The starting design is an 89-residue helical minibinder against Flagellar assembly protein H from Chondromyces apiculatus, or possibly one domain of it.

Target sequence: MSTQDALEMWEQQVLQRGLEQGMERGLERGLEQGMERGLERGLERGLERGLERGLERGLEQGLERGLEQGLERGLEQGLAAARQALLMLYEVRFGMVSPSLRARVQGMKDPEVLIRWCELVGRGAREEVEQQLGSG

Starting binder sequence: SKLDSKLILKAFKYLLYFFAFFKFYKKVKKIAKSGSSSSPEDIIKAVKEFKKTLKKALKRIEEEIEEREKNGKEVDIEDKFDLAIELSQ

Predicted structure:
């Protein structure tokens, strides 16, 4: 699988996982630079506004319930964006992302594990990342 | 075709957001759940600190990538991962 194919899959998956409508339009236009720009704007604004709205609602409605909801939504959105960013950086650093590795990253819900995978990718430890996903 | 520095910058912006947010998330959860009063001031302060730290990190990455393009240097991916991971600490 080429870098171009992996990038297109990554951008589609990010879009399907709840990113802003601007990224959907960029993907449908089929222009990688337009998709890149739409993805950047949608993720950056979506993460900032989701965090700010959740915190503002928490402070206005009572800190415990509104804040917790905003934090959980922000974490879910942040994880989704981080999974896609990790896959793209993995491909830049190591080349093709196997379908098995992609599925494991996209299913990861533990922020600490995702951070650990980022450390391994940053050090160039491709085999350790794949080993942890395949065998534990 | 090759990925350009704009895509690499975008990916690191998303990782920086995530890492800084998760550190902030853990801090705010502790403030909200461990005390008899969750001080609105402590939470607002944490929000401001999160925004300030993230803005500085994003600006640094943008400046370094621009400098690399001027000098023809490749982006140091390992260094940028290290920066993002530091934000999670």
């Amino acid at each position: 699988m080429s870098t171009q194919d992996a990038l297109e899959m990554w951008e589609q998956q990010v879009l399907q996982r709840g990113l802003e409508q601007g990224m959907e339009r960029g993907l449908e236009r089929g222009l990688e630079q337009g998709m890149e720009r739409g993805l950047e704007r949608g993720l950056e604004r979506g993460l900032e506004r989701g965090l700010e709205r959740g915190l503002e609602r928490g402070l206005e409605q009572g800190l415990e319930r509104g804040l917790e909801q905003g934090l959980e939504r922000g974490l879910e959105q942040g994880l989704a964006a981080a999974r896609q960013a990790l896959l793209m950086l993995y491909e830049v650093r190591f080349g093709m992302v196997s379908p098995s590795l992609r599925a494991r990253v996209q299913g990861m819900k533990d922020p600490e594990v995702l951070i650990r995978w980022c450390e391994l990718v940053g050090r160039g430890a491709r085999e350790e990342v794949e080993q942890q996903l395949g065998s534990g | 075709s090759k990925l350009d520095s704009k895509l690499i910058l975008k990916a690191f912006k998303y990782l920086l957001y995530f890492f800084a947010f998760f550190k902030f998330y853990k801090k705010v959860k502790k403030i909200a759940k461990s005390g008899s009063s969750s001080s609105p001031e402590d939470i607002i302060k944490a929000v401001k600190e999160f925004k300030k730290t993230l803005k500085k990190a994003l600006k640094r990455i943008e400046e370094e990538i621009e400098e690399r393009e001027k000098n023809g240097k490749e982006v140091d991916i390992e260094d940028k991962f290290d920066l993002a991971i530091e934000l999670s600490q």

The binder's first helix supplies most of the interface. Its Leu7, Ile8, Ala11 and Phe12 cover a hydrophobic patch formed by target Met88, Leu89 and Val92. Binder Phe18 lies between the target helices bearing Leu79 and Leu114, and farther along, binder Tyr25 and Lys29 meet target Leu71 and Glu72. The second helix makes scattered contacts, and the third sets Phe81 against target Leu89, Cys118, Val121 and Gly122. All structures and outcomes here are computed rather than measured, with each effect drawn from a comparison of predicted interfaces. Each trial modifies the baseline, meaning the best design so far.

## Trial 1: positions 7 and 81

The binder bearing Leu7Ile and Phe81Tyr is predicted to underperform the baseline by a wide margin. Binder Leu7 normally rests on target Met88, and binder Phe81 occupies a largely nonpolar site. The variant has no reliable placement, so its contacts are unknown. Burying a tyrosine hydroxyl could be costly, as could putting a beta-branched isoleucine in a helix, but the two effects cannot be separated.

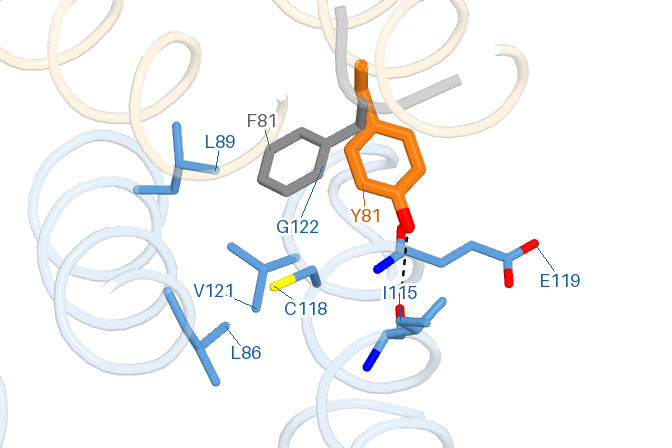
Phe81Tyr is shown with the old side chain gray, the new one orange, and target residues including Leu89, Cys118 and Val121 blue. Here and below, any dashes link polar atoms that lie close in one sampled model; only those that persist from model to model count as bonds in the text.

## Trial 2: positions 4, 18 and 25

Together, Asp4His, Phe18Tyr and Tyr25Trp seem to diminish predicted affinity sharply. In the baseline, binder Asp4 has no stable partner, Phe18 nestles among target Gly78, Leu79, Ala82 and Leu114, and binder Tyr25 hydrogen-bonds to target Glu72. No dependable complex emerges for the variant. A hydroxyl in the hydrophobic pocket and the removal of one beside Glu72 are both plausible liabilities.

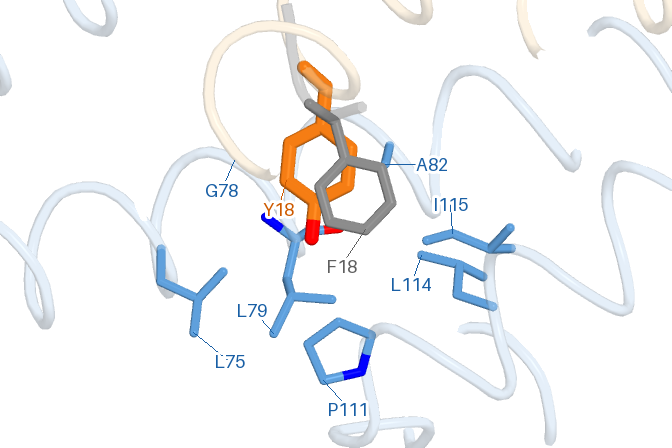
Phe18Tyr is overlaid on the baseline pose among target Leu79, Ala82, Pro111 and Leu114.

## Trial 3: positions 7, 14 and 81

The computed affinity of the Leu7Ile, Tyr14Leu and Phe81Tyr variant comes out far behind the baseline. Binder Tyr14 originally touches target Leu39, Ala81 and Ala85, but the new arrangement is uncertain. The other two substitutions already fare badly together in trial 1, so this shows only that Leu14 does not rescue them.

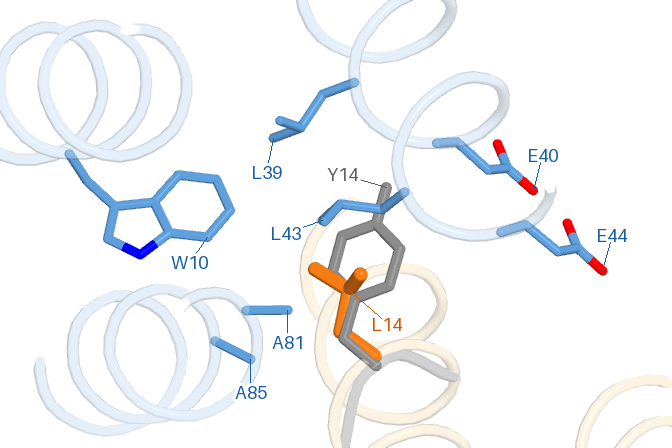
Tyr14Leu is overlaid on the baseline pose beside target Leu39, Ala81 and Ala85.

## Trial 4: positions 25, 33 and 81

Tyr25Leu, Lys33Arg and Phe81Asp amount to a large downgrade in modelled binding. The binder cannot be placed with confidence. Its Lys33 has no regular contact to lose, whereas Leu25 cannot keep the hydrogen bond to target Glu72. Aspartate at binder position 81 would also bring a charge onto a hydrophobic surface, probably at a high cost in lost hydration.

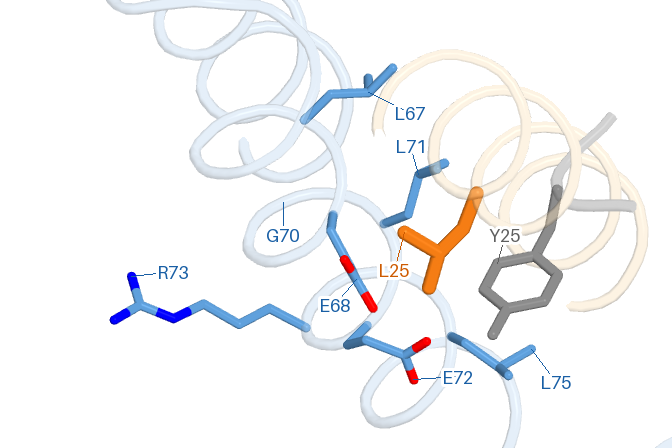
Tyr25Leu is overlaid on the baseline pose near target Leu71, Glu72 and Leu75.

## Trial 5: positions 3, 15 and 22

The combination of Leu3Ala, Leu15Phe and Phe22Trp is unfavorable for predicted binding. Binder position 3 stays off the interface. Trp22 keeps the old ring's contacts with target Pro111, Glu112 and Ile115, adding Leu75 and a hydrogen bond to Glu112. However, binder position 15 loses target Ala82, and the shifted binder's Phe12 and Phe19 leave target Leu89 and Cys118, respectively. The added bulk may disturb the neighboring packing.

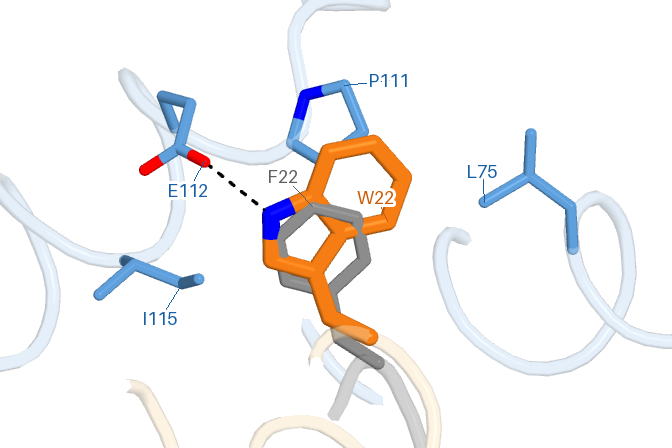
Phe22Trp is shown with target Leu75, Pro111, Glu112 and Ile115.

## Trial 6: positions 33, 81 and 88

The expected consequence of Lys33Glu, Phe81Tyr and Ser88Lys is greatly weakened binding. Beforehand, binder Lys33 is unengaged and Ser88 only grazes target Ile115. Afterward, there is no trustworthy pose to inspect. Every variant containing Phe81Tyr has behaved this way, which casts suspicion on the hydroxyl without isolating it.

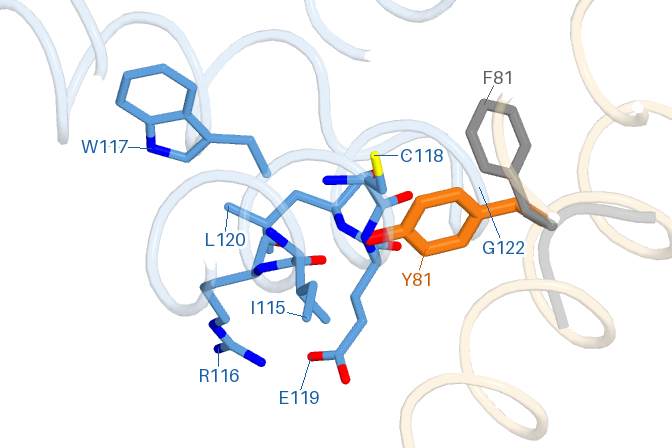
Phe81Tyr is overlaid on the baseline pose near target Cys118, Glu119 and Gly122.

## Trial 7: positions 14 and 69

The binder bearing Tyr14Gln and Glu69Val outperforms the baseline in the prediction. Where tyrosine lay against target Leu39, Ala81 and Ala85, glutamine keeps Ala81 and hydrogen-bonds to target Gln84. Binder position 69 has no lasting contact in either form. As the pose adjusts, binder Ile77 gains target Arg93, and binder Phe81 gains target Glu119 and Arg123, although some packing on target Leu89 is lost. A slimmer residue at 14 may let the helices settle together better, but an indirect effect of Val69 remains possible. Both substitutions enter the baseline.

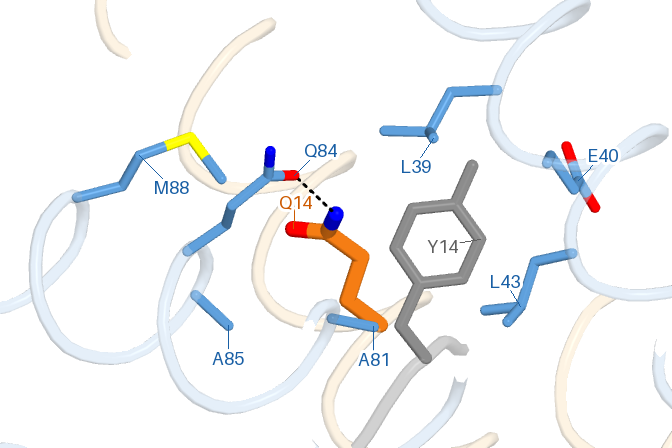
Tyr14Gln is shown with target Leu39, Ala81, Gln84 and Ala85.

## Trial 8: positions 21, 22 and 47

Phe21Tyr, Phe22Tyr and Val47Lys together appear to enhance computed affinity. Binder Tyr21 retains packing on target Gly74 and Leu75 and forms a hydrogen bond to the backbone of Leu71. Binder Tyr22 gives up target Leu75 but stays on Pro111, Glu112 and Ile115, and it hydrogen-bonds to Glu112, which loses its salt bridge to binder Lys26. Binder Val47 only brushed target Leu55, and the lysine has no stable partner.

The hydroxyls plausibly help because they find acceptors while the rings stay packed, though no single substitution can be credited. All three are carried forward.

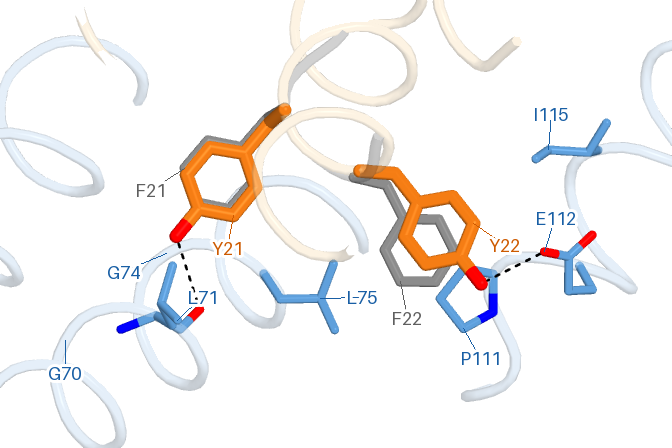
Phe21Tyr and Phe22Tyr are shown with target Leu71, Leu75 and Glu112, with the old binder superposed on the new pose.

## Trial 9: positions 7 and 13

With Leu7Ile and Lys13Leu, predicted affinity falls far behind the baseline. Binder Ile7 still touches target Met88, and position 13 is unengaged before and after. The pose moves, separating binder Phe12 from target Leu89 and binder Ile77 from target Arg93, while other contacts form. Leu7Ile again accompanies a large loss, but the local contacts do not explain its size.

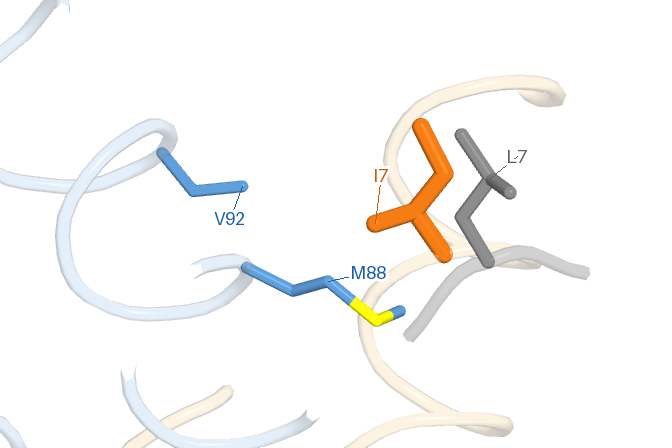
Leu7Ile is shown in the new pose beside target Met88 and Val92.

## Trial 10: positions 17 and 47

Tyr17Thr with Lys47Met is a downgrade to modelled binding. Neither residue at binder position 17 holds a steady contact, while Met47 picks up target Leu39. In the altered pose, binder Phe18 trades target Leu114 for Ile115, and binder Ile8 loses target Leu89. Threonine's low helix propensity might contribute, though the contacts give no clear cause.

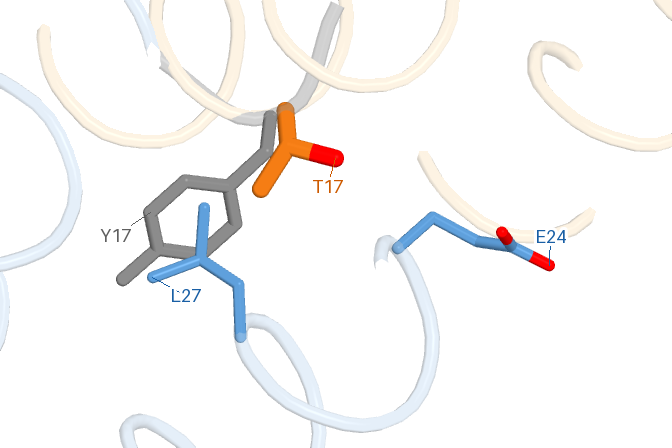
Tyr17Thr is shown in the new pose with target Glu24 and Leu27.

## Trial 11: positions 14, 17 and 21

Taken together, Gln14Leu, Tyr17Phe and Tyr21Phe are about neutral for predicted binding. Binder Leu14 keeps target Ala81 and Ala85 and adds Gln84, and binder Phe17 newly reaches target Leu51, Gly78 and Ala81. Binder Phe21 stays packed but loses the hydrogen bond to the target's Leu71 backbone. Extra hydrophobic contact may offset that loss and others around target Leu89. The baseline is retained.

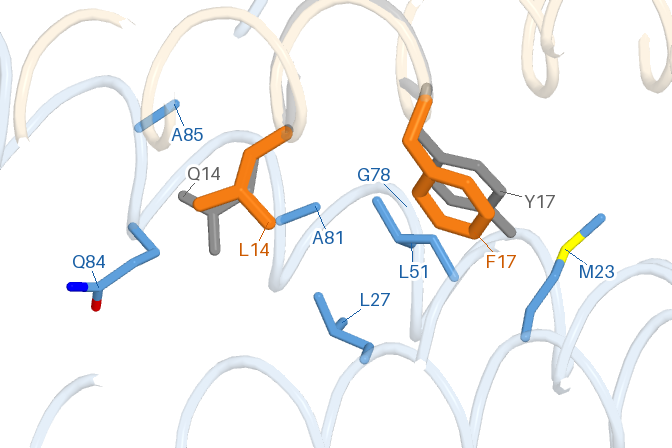
Gln14Leu and Tyr17Phe are shown in the new pose with target Leu51, Ala81, Gln84 and Ala85.

## Trial 12: positions 10, 22 and 88

The computed consequence of Lys10Leu, Tyr22Phe and Ser88Phe is weakened binding. Binder Leu10 gains contacts with target Met35, Glu36 and Met88, while binder position 88 loses its faint touch on target Ile115. Binder Phe22 packs as the tyrosine did but cannot hydrogen-bond to target Glu112. This fits a useful role for that hydroxyl, although the accompanying substitutions prevent a clean test.

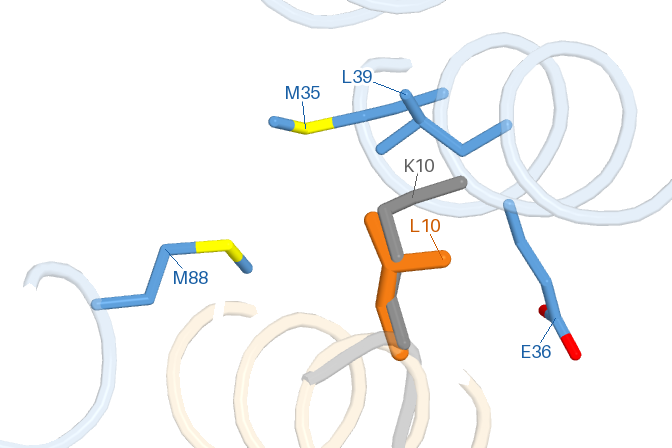
Lys10Leu is shown in the new pose with target Met35, Glu36, Leu39 and Met88.

## Trial 13: positions 17 and 26

The binder bearing Tyr17Ile and Lys26Val is predicted to underperform the baseline. Its Ile17 finds target Leu43, while Val26 gives up the lysine's marginal contact with target Glu112. Binder Ile8, Gln14 and Leu15 each lose some packing as the pose changes. Beta-branched residues in the main binding helix, or less positive charge near Glu112, could be responsible.

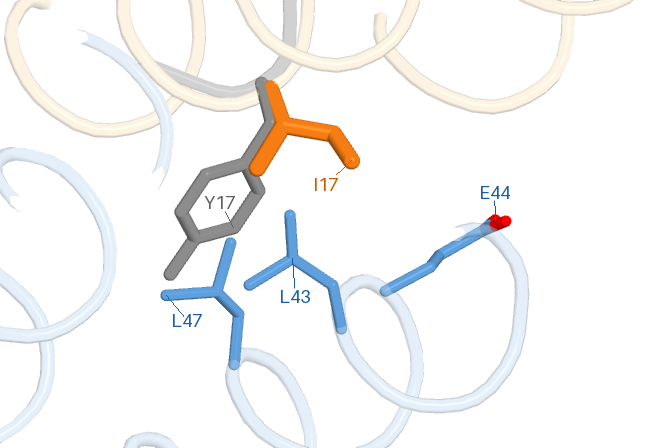
Tyr17Ile is shown in the new pose with target Leu43, Glu44 and Leu47.

## Trial 14: positions 13, 14 and 24

Lys13Phe, Gln14Gly and Phe24Ile seem to reduce modelled affinity severely. In the baseline, binder Lys13 is free, Gln14 lies on target Ala81 and Ala85, and binder Phe24 meets target Leu71. The variant yields no credible docking arrangement. Glycine removes the side chain at 14 and tends to destabilize helices, making it a reasonable suspect alongside the lost ring at 24.

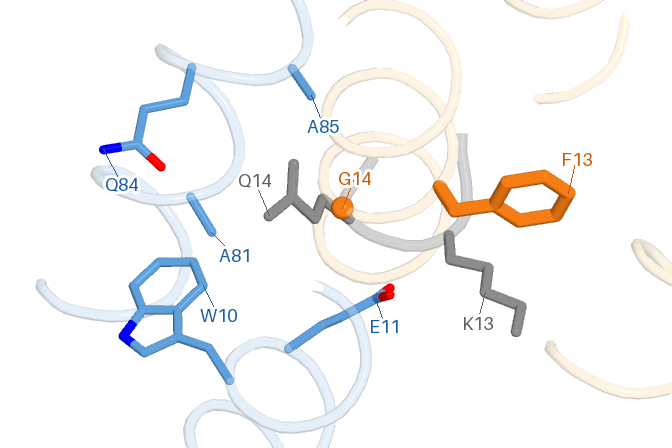
Gln14Gly and Lys13Phe are overlaid on the baseline pose with target Ala81, Gln84 and Ala85.

## Trial 15: positions 47 and 50

The expected affinity of the Lys47Phe and Phe50Arg variant trails the baseline by a long way. Neither original residue steadily touches the target, and Arg50 does not either. Binder Phe47 gains target Leu47, Glu48 and Leu51, but binder Ile8, Phe18 and Phe19 lose target Leu89, Leu114 and Cys118, respectively. Peripheral packing may come at the expense of the central site, or Phe50 may support the binder's own fold.

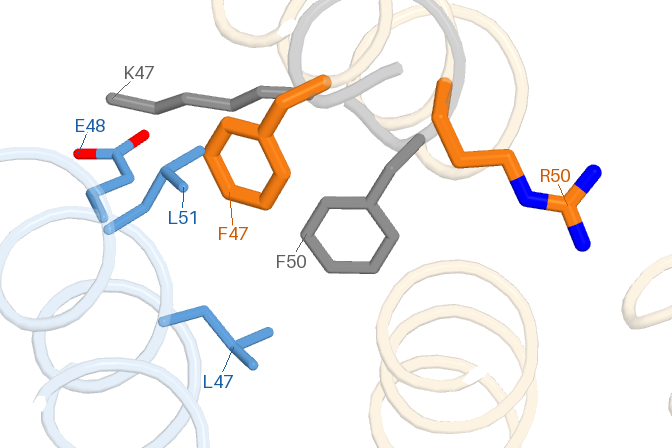
Lys47Phe and Phe50Arg are shown in the new pose with target Leu47, Glu48 and Leu51.

## Trial 16: positions 14, 24 and 78

Gln14Tyr, Phe24Ile and Glu78His make for a steep downgrade in predicted binding. Binder position 14 leaves target Ala81 and Ala85 to hydrogen-bond with the backbone of target Glu32 and Glu36. Binder Ile24 loses target Leu71, and binder position 78 moves from target Gly122 to Arg123. The new hydrogen bonds apparently do not compensate for poorer seating on the main site.

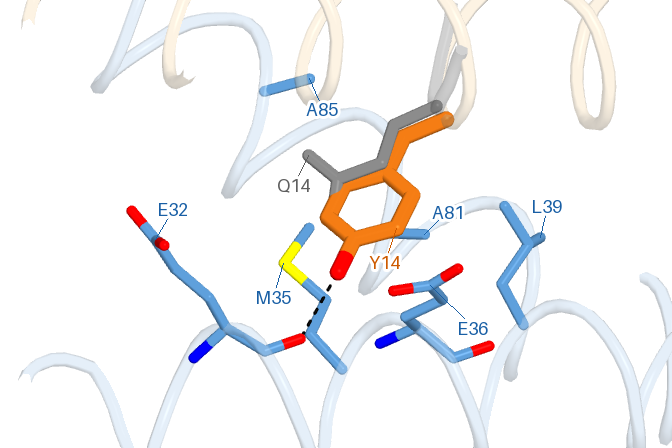
Gln14Tyr is shown in the new pose with target Glu32, Glu36, Ala81 and Ala85.

## Trial 17: positions 17 and 18

Tyr17Lys with Phe18Leu is strongly unfavorable for computed binding. Binder Lys17 acquires a contact with target Met35. Binder Leu18 still meets target Gly78, Leu79 and Ala82, but no longer reaches Leu75, Pro111 or Leu114. Leucine is probably too small to bridge the target helices as the ring does, although the lysine may share responsibility.

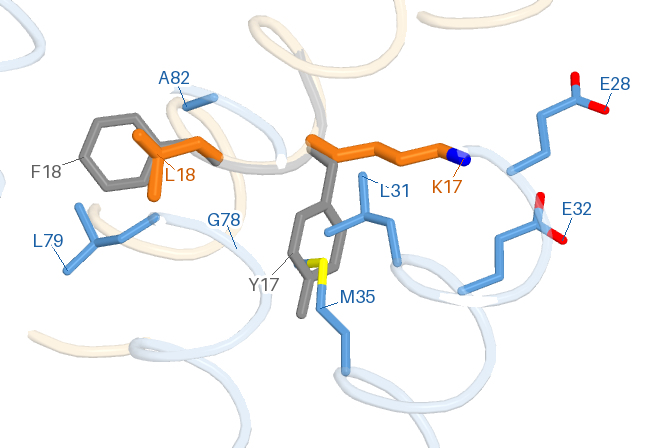
Phe18Leu and Tyr17Lys are shown in the new pose with target Met35, Gly78, Leu79 and Ala82.

## Trial 18: positions 13, 24 and 51

The predicted result of Lys13Ile, Phe24Ala and Lys51Glu is much weaker binding. Binder positions 13 and 51 have no persistent partners in either design, and Ala24 loses the ring's contact with target Leu71. Binder Phe50 takes up contact with that leucine, while binder Gln14 and Phe81 lose target Ala85 and Leu86, respectively. Removing the ring may permit a less favorable seating.

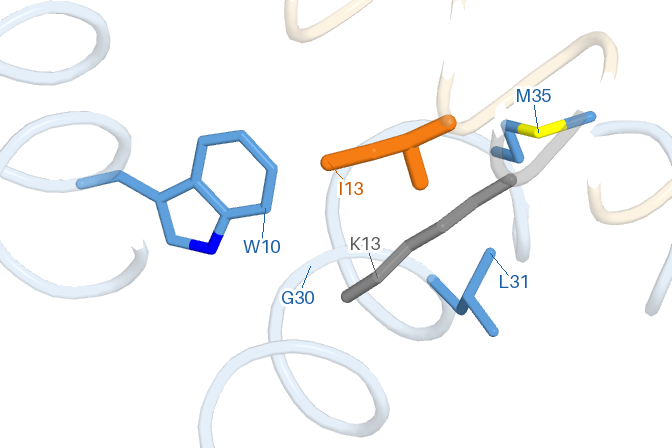
Lys13Ile is shown in the new pose with target Trp10, Gly30, Leu31 and Met35.

## The resulting design

The best design is the trial 8 variant, which carries Tyr14Gln, Phe21Tyr, Phe22Tyr, Val47Lys and Glu69Val. It is predicted to bind far better than the starting design, and its interface is modelled with confidence.

Final binder sequence: SKLDSKLILKAFKQLLYFFAYYKFYKKVKKIAKSGSSSSPEDIIKAKKEFKKTLKKALKRIEEEIEERVKNGKEVDIEDKFDLAIELSQ

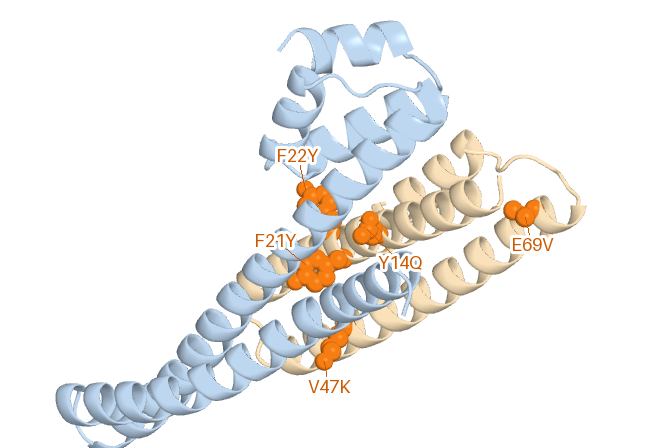
The whole final complex is shown with the target pale blue, the binder pale orange, and side chains that differ from the start as orange spheres.

## What this target wants

The predictions favor a hydrophobic helical face with hydrogen bonds at its edges, though every preference is inferred from grouped substitutions. At the center, they favor phenylalanine at binder position 18, spanning target Leu79 and Leu114, and at binder position 81, against target Leu89, Cys118 and Val121. Binder Leu7, Ile8, Ala11, Phe12, Leu15 and Phe19 complete that surface, and Phe24 covers target Leu71.

At the edges, the predictions favor binder Tyr22, which both packs and hydrogen-bonds to target Glu112. Tryptophan makes that bond too but appears in a poorer variant, so the bond alone is no guarantee. Binder Tyr25 and Lys29 complement the acidic patch at target Glu68 and Glu72. Binder position 21 appears to accept tyrosine or phenylalanine, and position 14 suits a medium-sized residue such as glutamine or leucine.

The predictions disfavor variants with polar or smaller residues at binder positions 18 and 81, isoleucine at 7, glycine or tyrosine at 14, or no ring at 17 or 24. They also give little reward for new contacts with the target's repetitive stretch before Glu60, and favor keeping the central hydrophobic packing intact.